# Design review: a minibinder for a DUF3782 protein

The target was a DUF3782 domain-containing protein from Chromatiaceae, possibly a single domain of it.

Target sequence: MGHAALKHEVDEIRGYIKELSYQAMRTEMSLNRLSEEMREFKDEMKEFKDEMTAFKDETQRDRRHMNKQWGELANRLGTLVEDIVAPNLPRIAAELLGCDRPDLFAVRVVRRFGGETREYDAMVVCDSAVLINETKSRLLDTHVDAILDKLGEFPSVYPEYAGRRVVGILATLYPDDSVIRRASSKGVLVMGMGDGTMRVLNPDAIDATI

Starting minibinder: MVLVLLIYFNPFGGGEPIPAVVWLSKEEIERRIEQTEEAIEFYEELRRQGVYPNRVAQALRMYRLQLKYLRRALEEA

A model of the two together, with the target as the first chain:
Amino acid sequence: MGHAALKHEVDEIRGYIKELSYQAMRTEMSLNRLSEEMREFKDEMKEFKDEMTAFKDETQRDRRHMNKQWGELANRLGTLVEDIVAPNLPRIAAELLGCDRPDLFAVRVVRRFGGETREYDAMVVCDSAVLINETKSRLLDTHVDAILDKLGEFPSVYPEYAGRRVVGILATLYPDDSVIRRASSKGVLVMGMGDGTMRVLNPDAIDATI
Amino acid sequence: MVLVLLIYFNPFGGGEPIPAVVWLSKEEIERRIEQTEEAIEFYEELRRQGVYPNRVAQALRMYRLQLKYLRRALEEA
Repeated sequence: MGHAALKHEVDEIRGYIKELSYQAMRTEMSLNRLSEEMREFKDEMKEFKDEMTAFKDETQRDRRHMNKQWGELANRLGTLVEDIVAPNLPRIAAELLGCDRPDLFAVRVVRRFGGETREYDAMVVCDSAVLINETKSRLLDTHVDAILDKLGEFPSVYPEYAGRRVVGILATLYPDDSVIRRASSKGVLVMGMGDGTMRVLNPDAIDATI
Repeated sequence: MVLVLLIYFNPFGGGEPIPAVVWLSKEEIERRIEQTEEAIEFYEELRRQGVYPNRVAQALRMYRLQLKYLRRALEEA
């Protein structure tokens, strides 16, 4: 699913290139670079998948220890948390929203709205719902309030999805219990590090009235 | 602004890495290079310790590929 979204972005970029004729050589160099890099990435993914297949079980303790050390690094490097979160979003949409085949999965979504821009760290668009993700290196009460504003505004920003349920999910490695409780009371999901993987920590929150 | 191929992945498992093409400023590219270099140092130390060898190798592979793409994009910035 992520590969299809990237292919779509590359095709859109090629359309933009046709519009910028006086910069064509520089844009063509960037497109050639990206095409080569995508080929390199696909070659690396083949080897990566072979290694995943050969992956030996590591003990539960080693996973938890490594996750703790990673959490310490992620607190220093906020954008790395985003890298962990995005691959889990299609699975969460399938498990909690019944979304086995999303219409769209995209990351770093930017849309113009009213002469300004609106940004979403990631989204999964399903037949009956849209999952909106915001990832923070440290999750605070203000971030719960901020995503609620984004959820309320979403039908105006994306009128093509206005009839769909909009579900928010905040992500960080180690959210405080108080922030989880606040998000739950507002119908907002929270994803954090569980035993060995990123997990939704408050799945019952989507049963609350929004 | 320069087009950059970003790699989103979870070094502890949880799905395949996801590539995305994103517009980034020179400053954003430089910041991501620094962050990626620090992540590589972190995983290189884990590799020297001999712990989590499969996960560490996978993480280093993706971070080194990301660094390569960021550095190429910086040359165009």

Every structure and binding outcome here was predicted by modeling, and none was measured.

## The binder's first helix, first strand and C-terminus

The first mutant, Q35N, ranked level with the starting design. In the binder's first helix, Gln35 lay against the target's Leu77 and hydrogen-bonded to its Thr79. The shorter asparagine kept both contacts, so either amide seemed to serve.

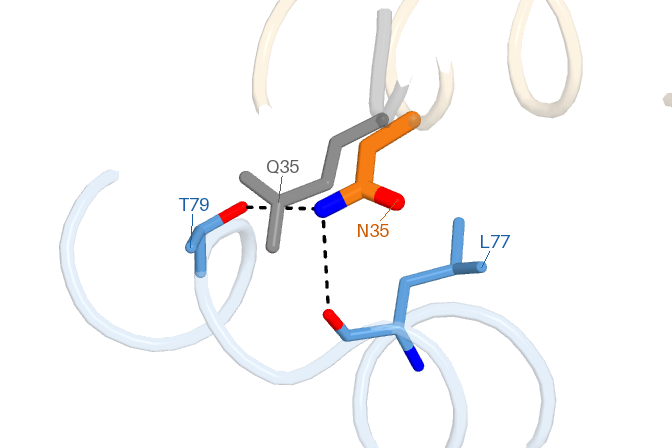
Q35N beside target Leu77 and Thr79, with the old side chain gray, the new one orange and target residues blue. Only one of the repeated predictions is pictured each time, with dashes for its possible hydrogen bonds; the discussion ignores those that don't recur across predictions.

L3R+R32E sent computed binding far down. Binder Leu3 had rested on target Leu34, while binder Arg32 sat near the like-charged target Arg108. The mutant could not be placed reliably. Putting a charge on the hydrophobic strand may have outweighed any relief from repulsion, but the mutations were not separated.

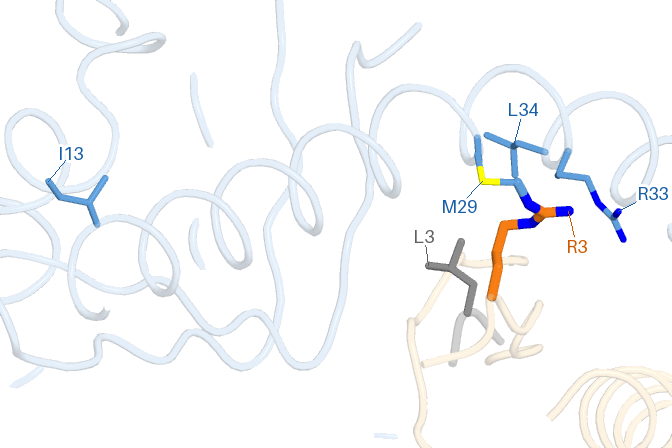
L3R near target Met29, Arg33 and Leu34.

E76R also ranked far worse. Near the binder's C-terminus, Glu76 had formed a salt bridge with target Arg33 and hydrogen bonds with target Ser30 and Arg26. The mutant's placement was uncertain, but reversing the charge plausibly turned attraction to Arg33 into repulsion.

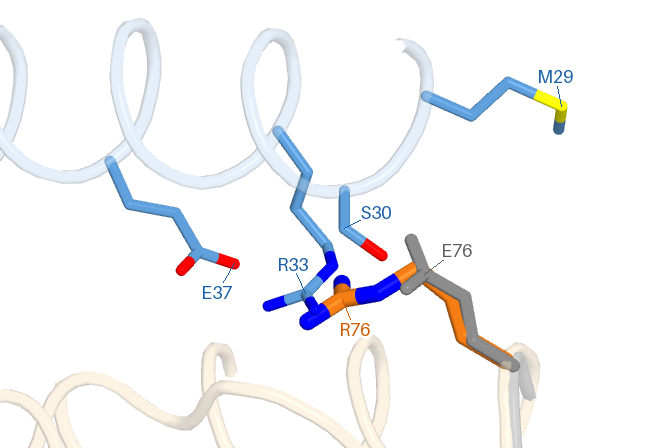
E76R laid onto the earlier design's pose, near target Ser30, Arg33 and Glu37.

## The binder's second helix and hairpin

With E16P+Q58F, computed binding hardly moved. In the binder's hairpin loop, proline gave up a salt bridge to target Lys49 and touched target Phe48. On the second helix, Phe58 kept contact with Phe48 and traded the target's Met52 for its Phe55. New hydrophobic contact may have offset lost polar bonds.

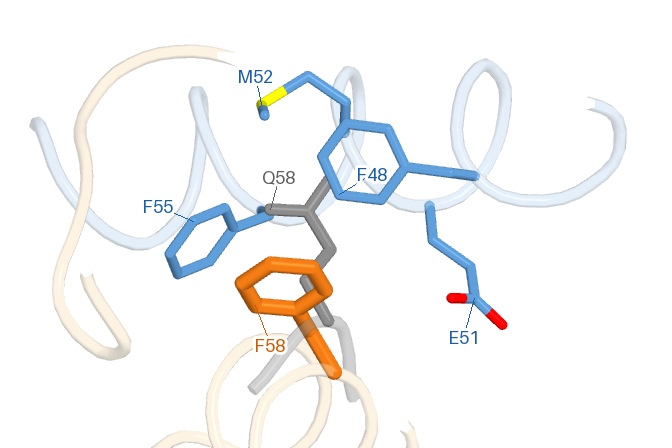
Q58F among target Phe48, Glu51, Met52 and Phe55.

I18L+R61N ranked worse. Binder Ile18 had covered target Pro87 and Phe105, and binder Arg61 had paired with target Glu44, Glu47 and Glu51. No dependable model of the complex emerged. Neutral asparagine cannot form those salt bridges, although the changed branching at position 18 could also have mattered.

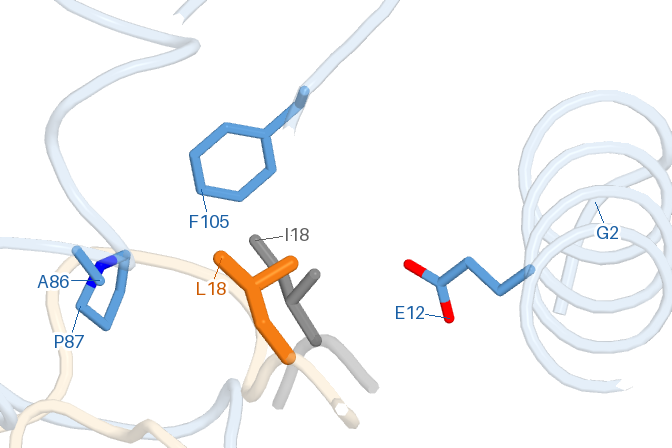
I18L near target Ala86, Pro87 and Phe105.

K68F+Y69F left the ranking essentially unchanged. Binder position 68 lost its salt bridge to target Glu40. Binder Phe69, lacking the hydroxyl, replaced hydrogen bonds to the target backbone with packing against Glu37, Glu40 and Phe41. Those polar bonds appeared dispensable, at least in this combination.

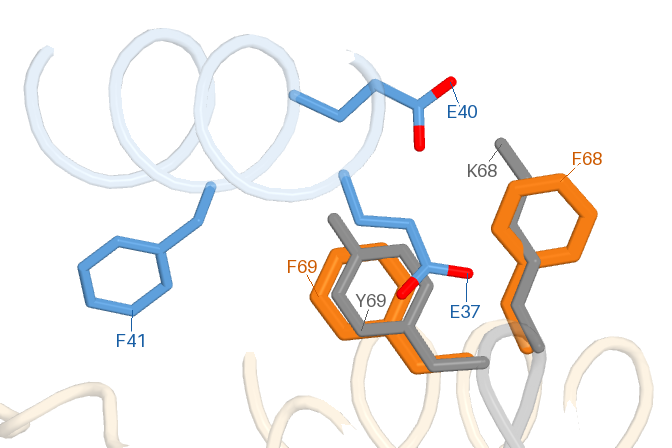
K68F and Y69F beside target Glu37, Glu40 and Phe41.

## The target's Thr79 loop and neighboring surfaces

Q35E+N54G raised computed binding and became the incumbent. Binder Glu35 kept the glutamine's contacts, added packing on target Thr79 and Leu80, and hydrogen-bonded to the Thr79 backbone. A carboxylate is well suited to accepting bonds from a loop's backbone NH groups. Binder Gly54 gave up asparagine's contact with target Phe55 but made a backbone hydrogen bond to target Glu58. Either mutation could have supplied the gain.

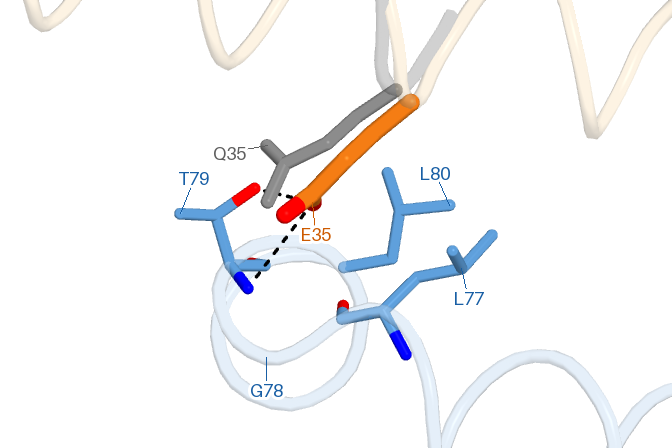
Q35E against target Leu77, Gly78, Thr79 and Leu80.

Computed binding went down with F9L+F42L. Binder Phe9 had reached target Phe48, whereas leucine only grazed target Asp83. Binder Phe42 had spanned the target's Gln69, Trp70 and Leu73, and leucine retained just Leu73. The smaller side chains probably covered too little of these surfaces.

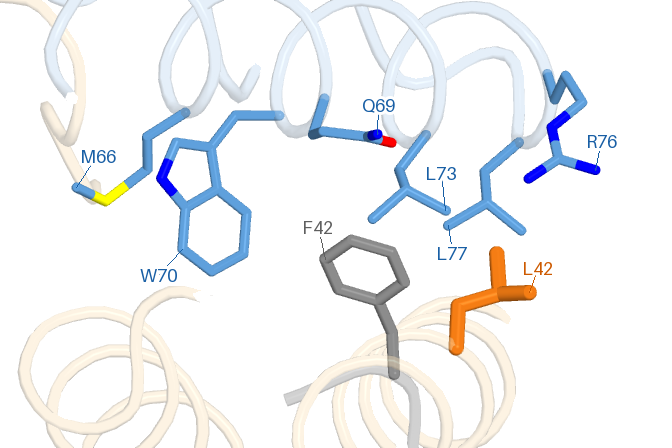
F42L near target Gln69, Trp70 and Leu73.

Y8W+A73H ranked far below the incumbent. Binder Trp8 met the same target residues as tyrosine had: Asp83, Ala86, Pro87 and Val107. Binder His73 pressed on target Arg33, which alanine had scarcely reached. The binder's Leu3 and Val21 lost contacts with target Arg33 and Leu34, respectively. Added bulk may have displaced the strands, though the contacts did not clearly explain so large a drop.

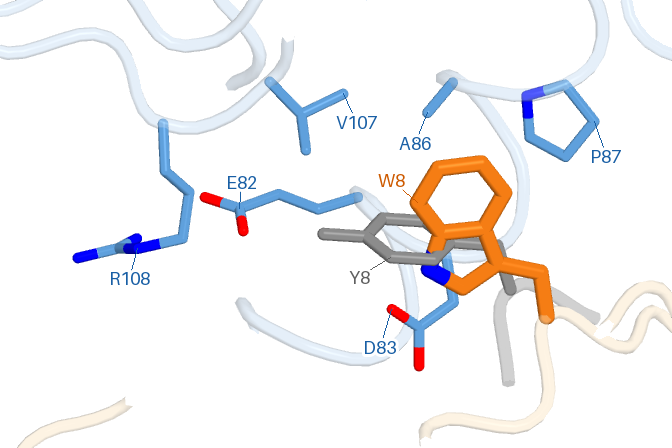
Y8W among target Asp83, Ala86, Pro87 and Val107.

F9I+I18F lowered computed binding. Like leucine before it, isoleucine at binder position 9 failed to reach target Phe48. Binder Phe18 stayed on target Pro87 and Phe105, as isoleucine had. The shared loss suggested a role for the Phe9 ring, without isolating it.

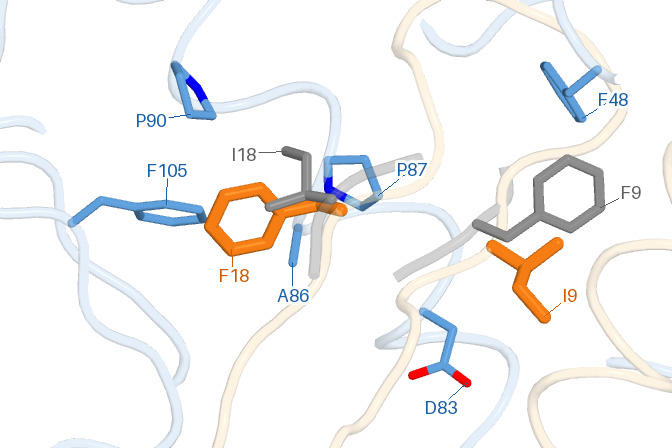
F9I and I18F near target Phe48, Asp83, Pro87 and Phe105.

## The binder's loops and strands

G15E+Y52N ranked better and took over as incumbent. Binder Gly15 had made no consistent contact, while glutamate lay on target Pro87 and formed a salt bridge with target Arg91. In the loop between the binder's helices, Asn52 kept the tyrosine's contact with target Met66 but lost those with Asp62 and His65. The new charge pair was the more obvious explanation, although the mutations were only tried together.

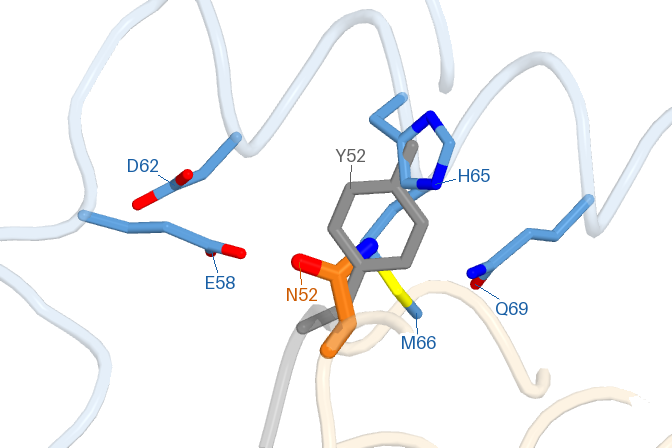
Y52N near target Asp62, His65 and Met66.

Computed binding fell steeply with L5F+P19K. Binder Phe5 added target Phe41 to leucine's contacts with Glu37 and Met38. On the adjacent binder strand, Lys19 still touched Phe41 but lost proline's contact with Met38. Crowding from the ring, a charge on this hydrophobic patch, or both could have been responsible.

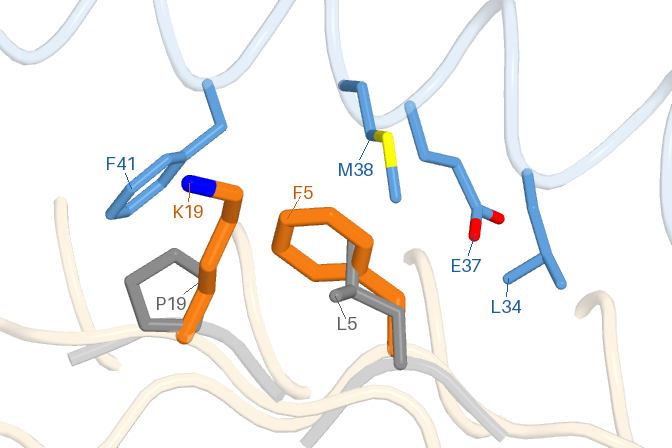
L5F and P19K against target Leu34, Glu37, Met38 and Phe41.

G14D sent computed binding up and was carried forward. The binder's glycine had only brushed target Met52. Aspartate packed against it and formed a salt bridge with target Arg63. This lone mutation could take the credit, probably because it supplied a partner for an arginine that also had the binder's positive Arg55 nearby.

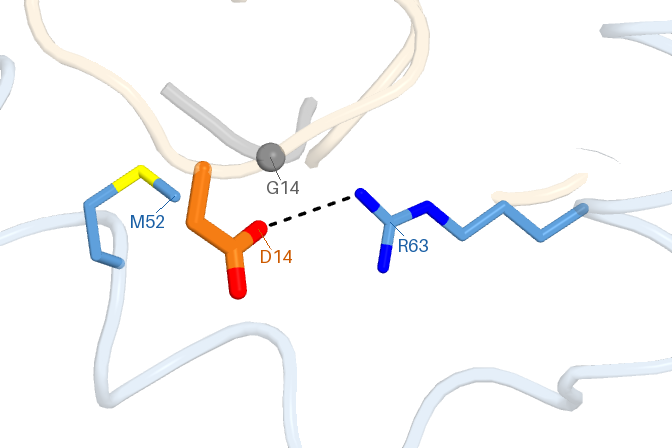
G14D beside target Met52 and Arg63.

## Around the target's Trp70 and Asp83

R31Y+Y63W ranked much worse than the new incumbent. Binder Arg31 had hydrogen-bonded to the backbone of target Leu77, and tyrosine made only glancing contact with that loop. Binder Trp63 touched target Leu80 but lost tyrosine's hydrogen bond to target Trp70. Larger rings apparently did not compensate for these specific polar bonds.

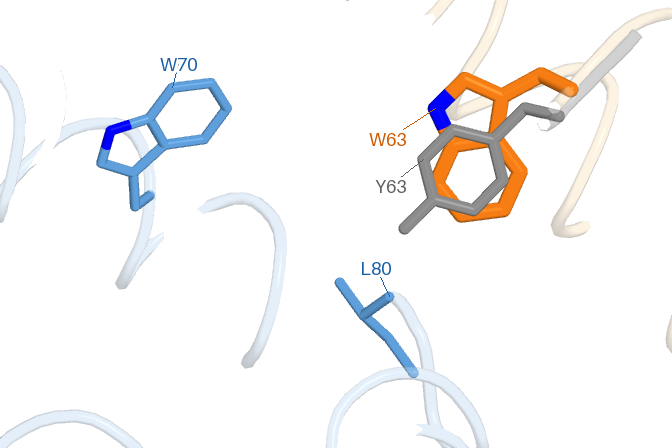
Y63W near target Trp70 and Leu80.

F9P+E35Q brought a large fall in computed binding. Binder Pro9 lost the contact with target Phe48 and the backbone hydrogen bond to target Asp83, consistent with proline having no NH to donate. Restoring glutamine at binder position 35 kept a hydrogen bond to target Thr79 but lost those to the Thr79 and Leu80 backbone. With both sites disturbed, neither could be singled out.

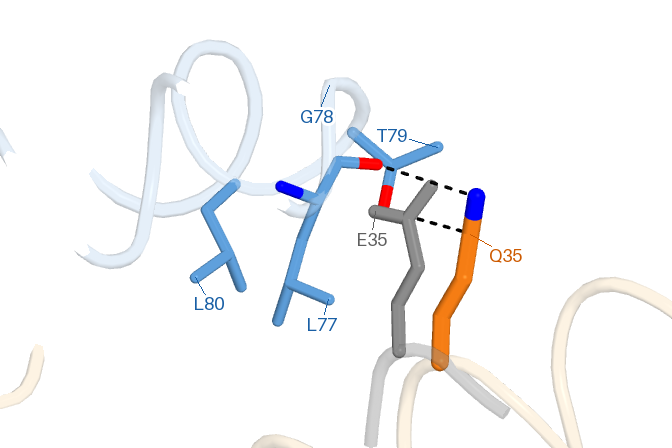
E35Q beside target Leu77, Gly78, Thr79 and Leu80.

Y8R+N10F ranked far worse. Binder Tyr8 had packed across the target surface from Glu82 to Pro87 and on Val107, and had hydrogen-bonded to target Arg108. Arginine kept little of this. Binder Phe10 reached target Trp70, Met193 and Met198 but lost asparagine's hydrogen bond to target Asn88. Meanwhile binder Phe12 lost contact with target Asn67, Gly71 and Ile84, suggesting that the new ring competed for its space.

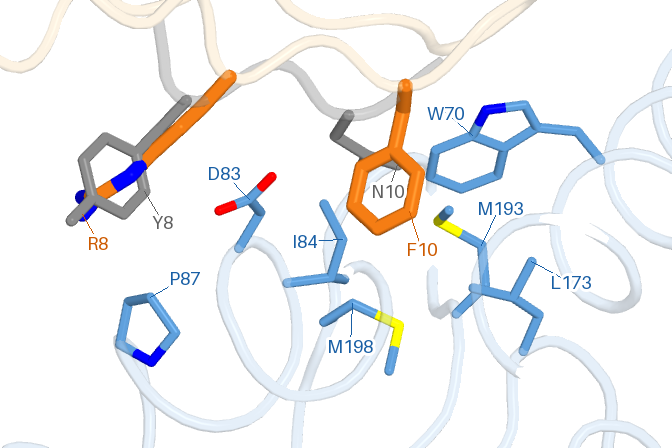
Y8R and N10F near target Trp70, Asp83, Ile84, Pro87, Met193 and Met198.

## The faces of the binder's helices

P53I+R61V reduced computed binding. Binder position 53 stayed at the fringe of target Glu58 with either side chain. Binder Val61 lost arginine's salt bridges to target Glu44, Glu47 and Glu51. Together with the earlier asparagine mutant, this suggested that the acidic patch favored a positive partner, although replacing proline might also have altered the start of the helix.

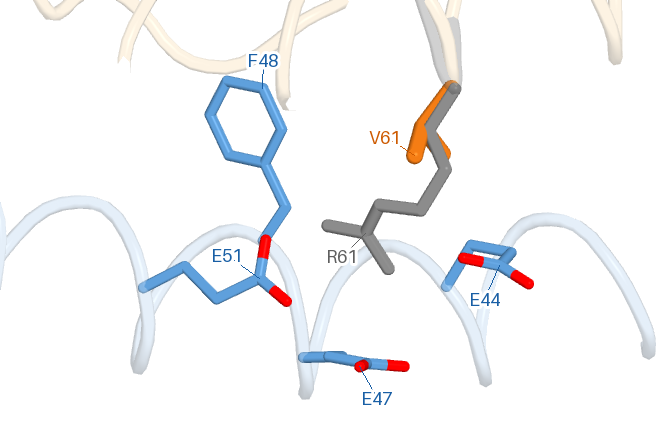
R61V facing target Glu44, Glu47, Phe48 and Glu51.

A39S ranked far worse. Alanine and serine at this binder position both lay against target Trp70, so the local contact did not explain the drop. A hydroxyl may have been costly to bury against the ring. Elsewhere, binder residues 8, 9 and 10 lost hydrogen bonds to the target, hinting at a wider shift.

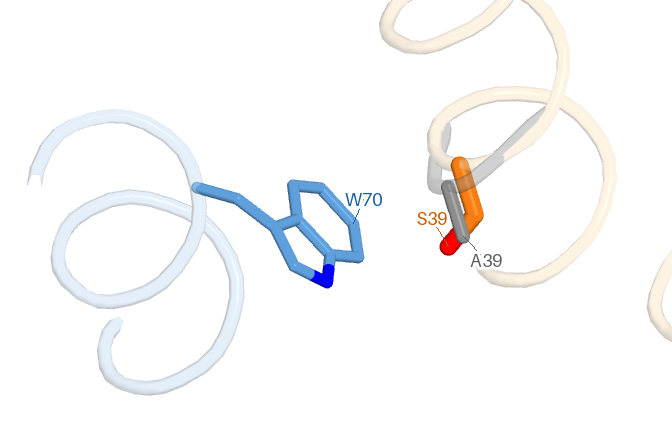
A39S against target Trp70.

## The final design

The best design was the G14D mutant, which carried G14D+G15E+Q35E+Y52N+N54G relative to the start. It ranked far better than the starting design, with a confidently predicted interface.

Final sequence: MVLVLLIYFNPFGDEEPIPAVVWLSKEEIERRIEETEEAIEFYEELRRQGVNPGRVAQALRMYRLQLKYLRRALEEA

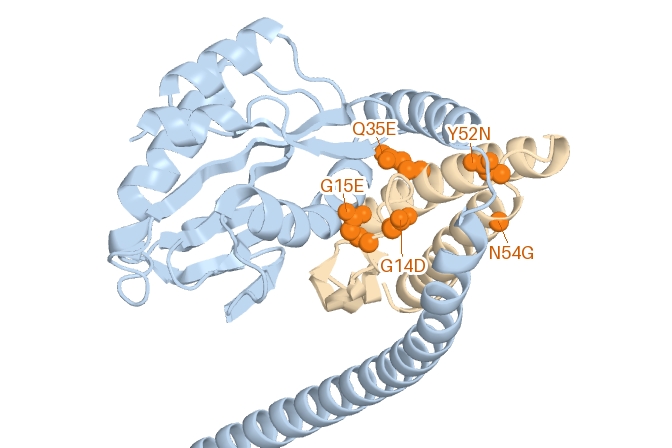
The final complex, with the target pale blue, the binder pale orange and the side chains that differ from the start as orange spheres.

## What the target wants from a binder

The predictions favored acidic binder residues at the target's basic sites and backbone donors: Asp14 at Arg63, Glu15 at Arg91, Glu35 at the Thr79 loop and Glu76 at Arg33. Single mutations supported positions 14 and 76 directly. Opposite the target's Glu44, Glu47 and Glu51, the predictions favored keeping binder Arg61.

They also favored retaining the hydrophobic fit: binder Leu3, Leu5 and Pro19 along the target's Leu34 to Phe41 stretch, Tyr8 by target Pro87, Phe9 reaching target Phe48, and Phe12, Ala39 and Phe42 around target Trp70. Most of this evidence came from paired mutations, and Phe12 was never mutated. Binder positions 16, 58, 68 and 69 tolerated the pairs tried.

The predictions argued against a positive charge at binder position 76, serine at 39, and probably charges on the strands' hydrophobic face or nonaromatic residues at 9. No mutant that introduced an aromatic ring ranked better, so unpaired target charges within reach of the binder's loops looked like the more promising source of predicted affinity.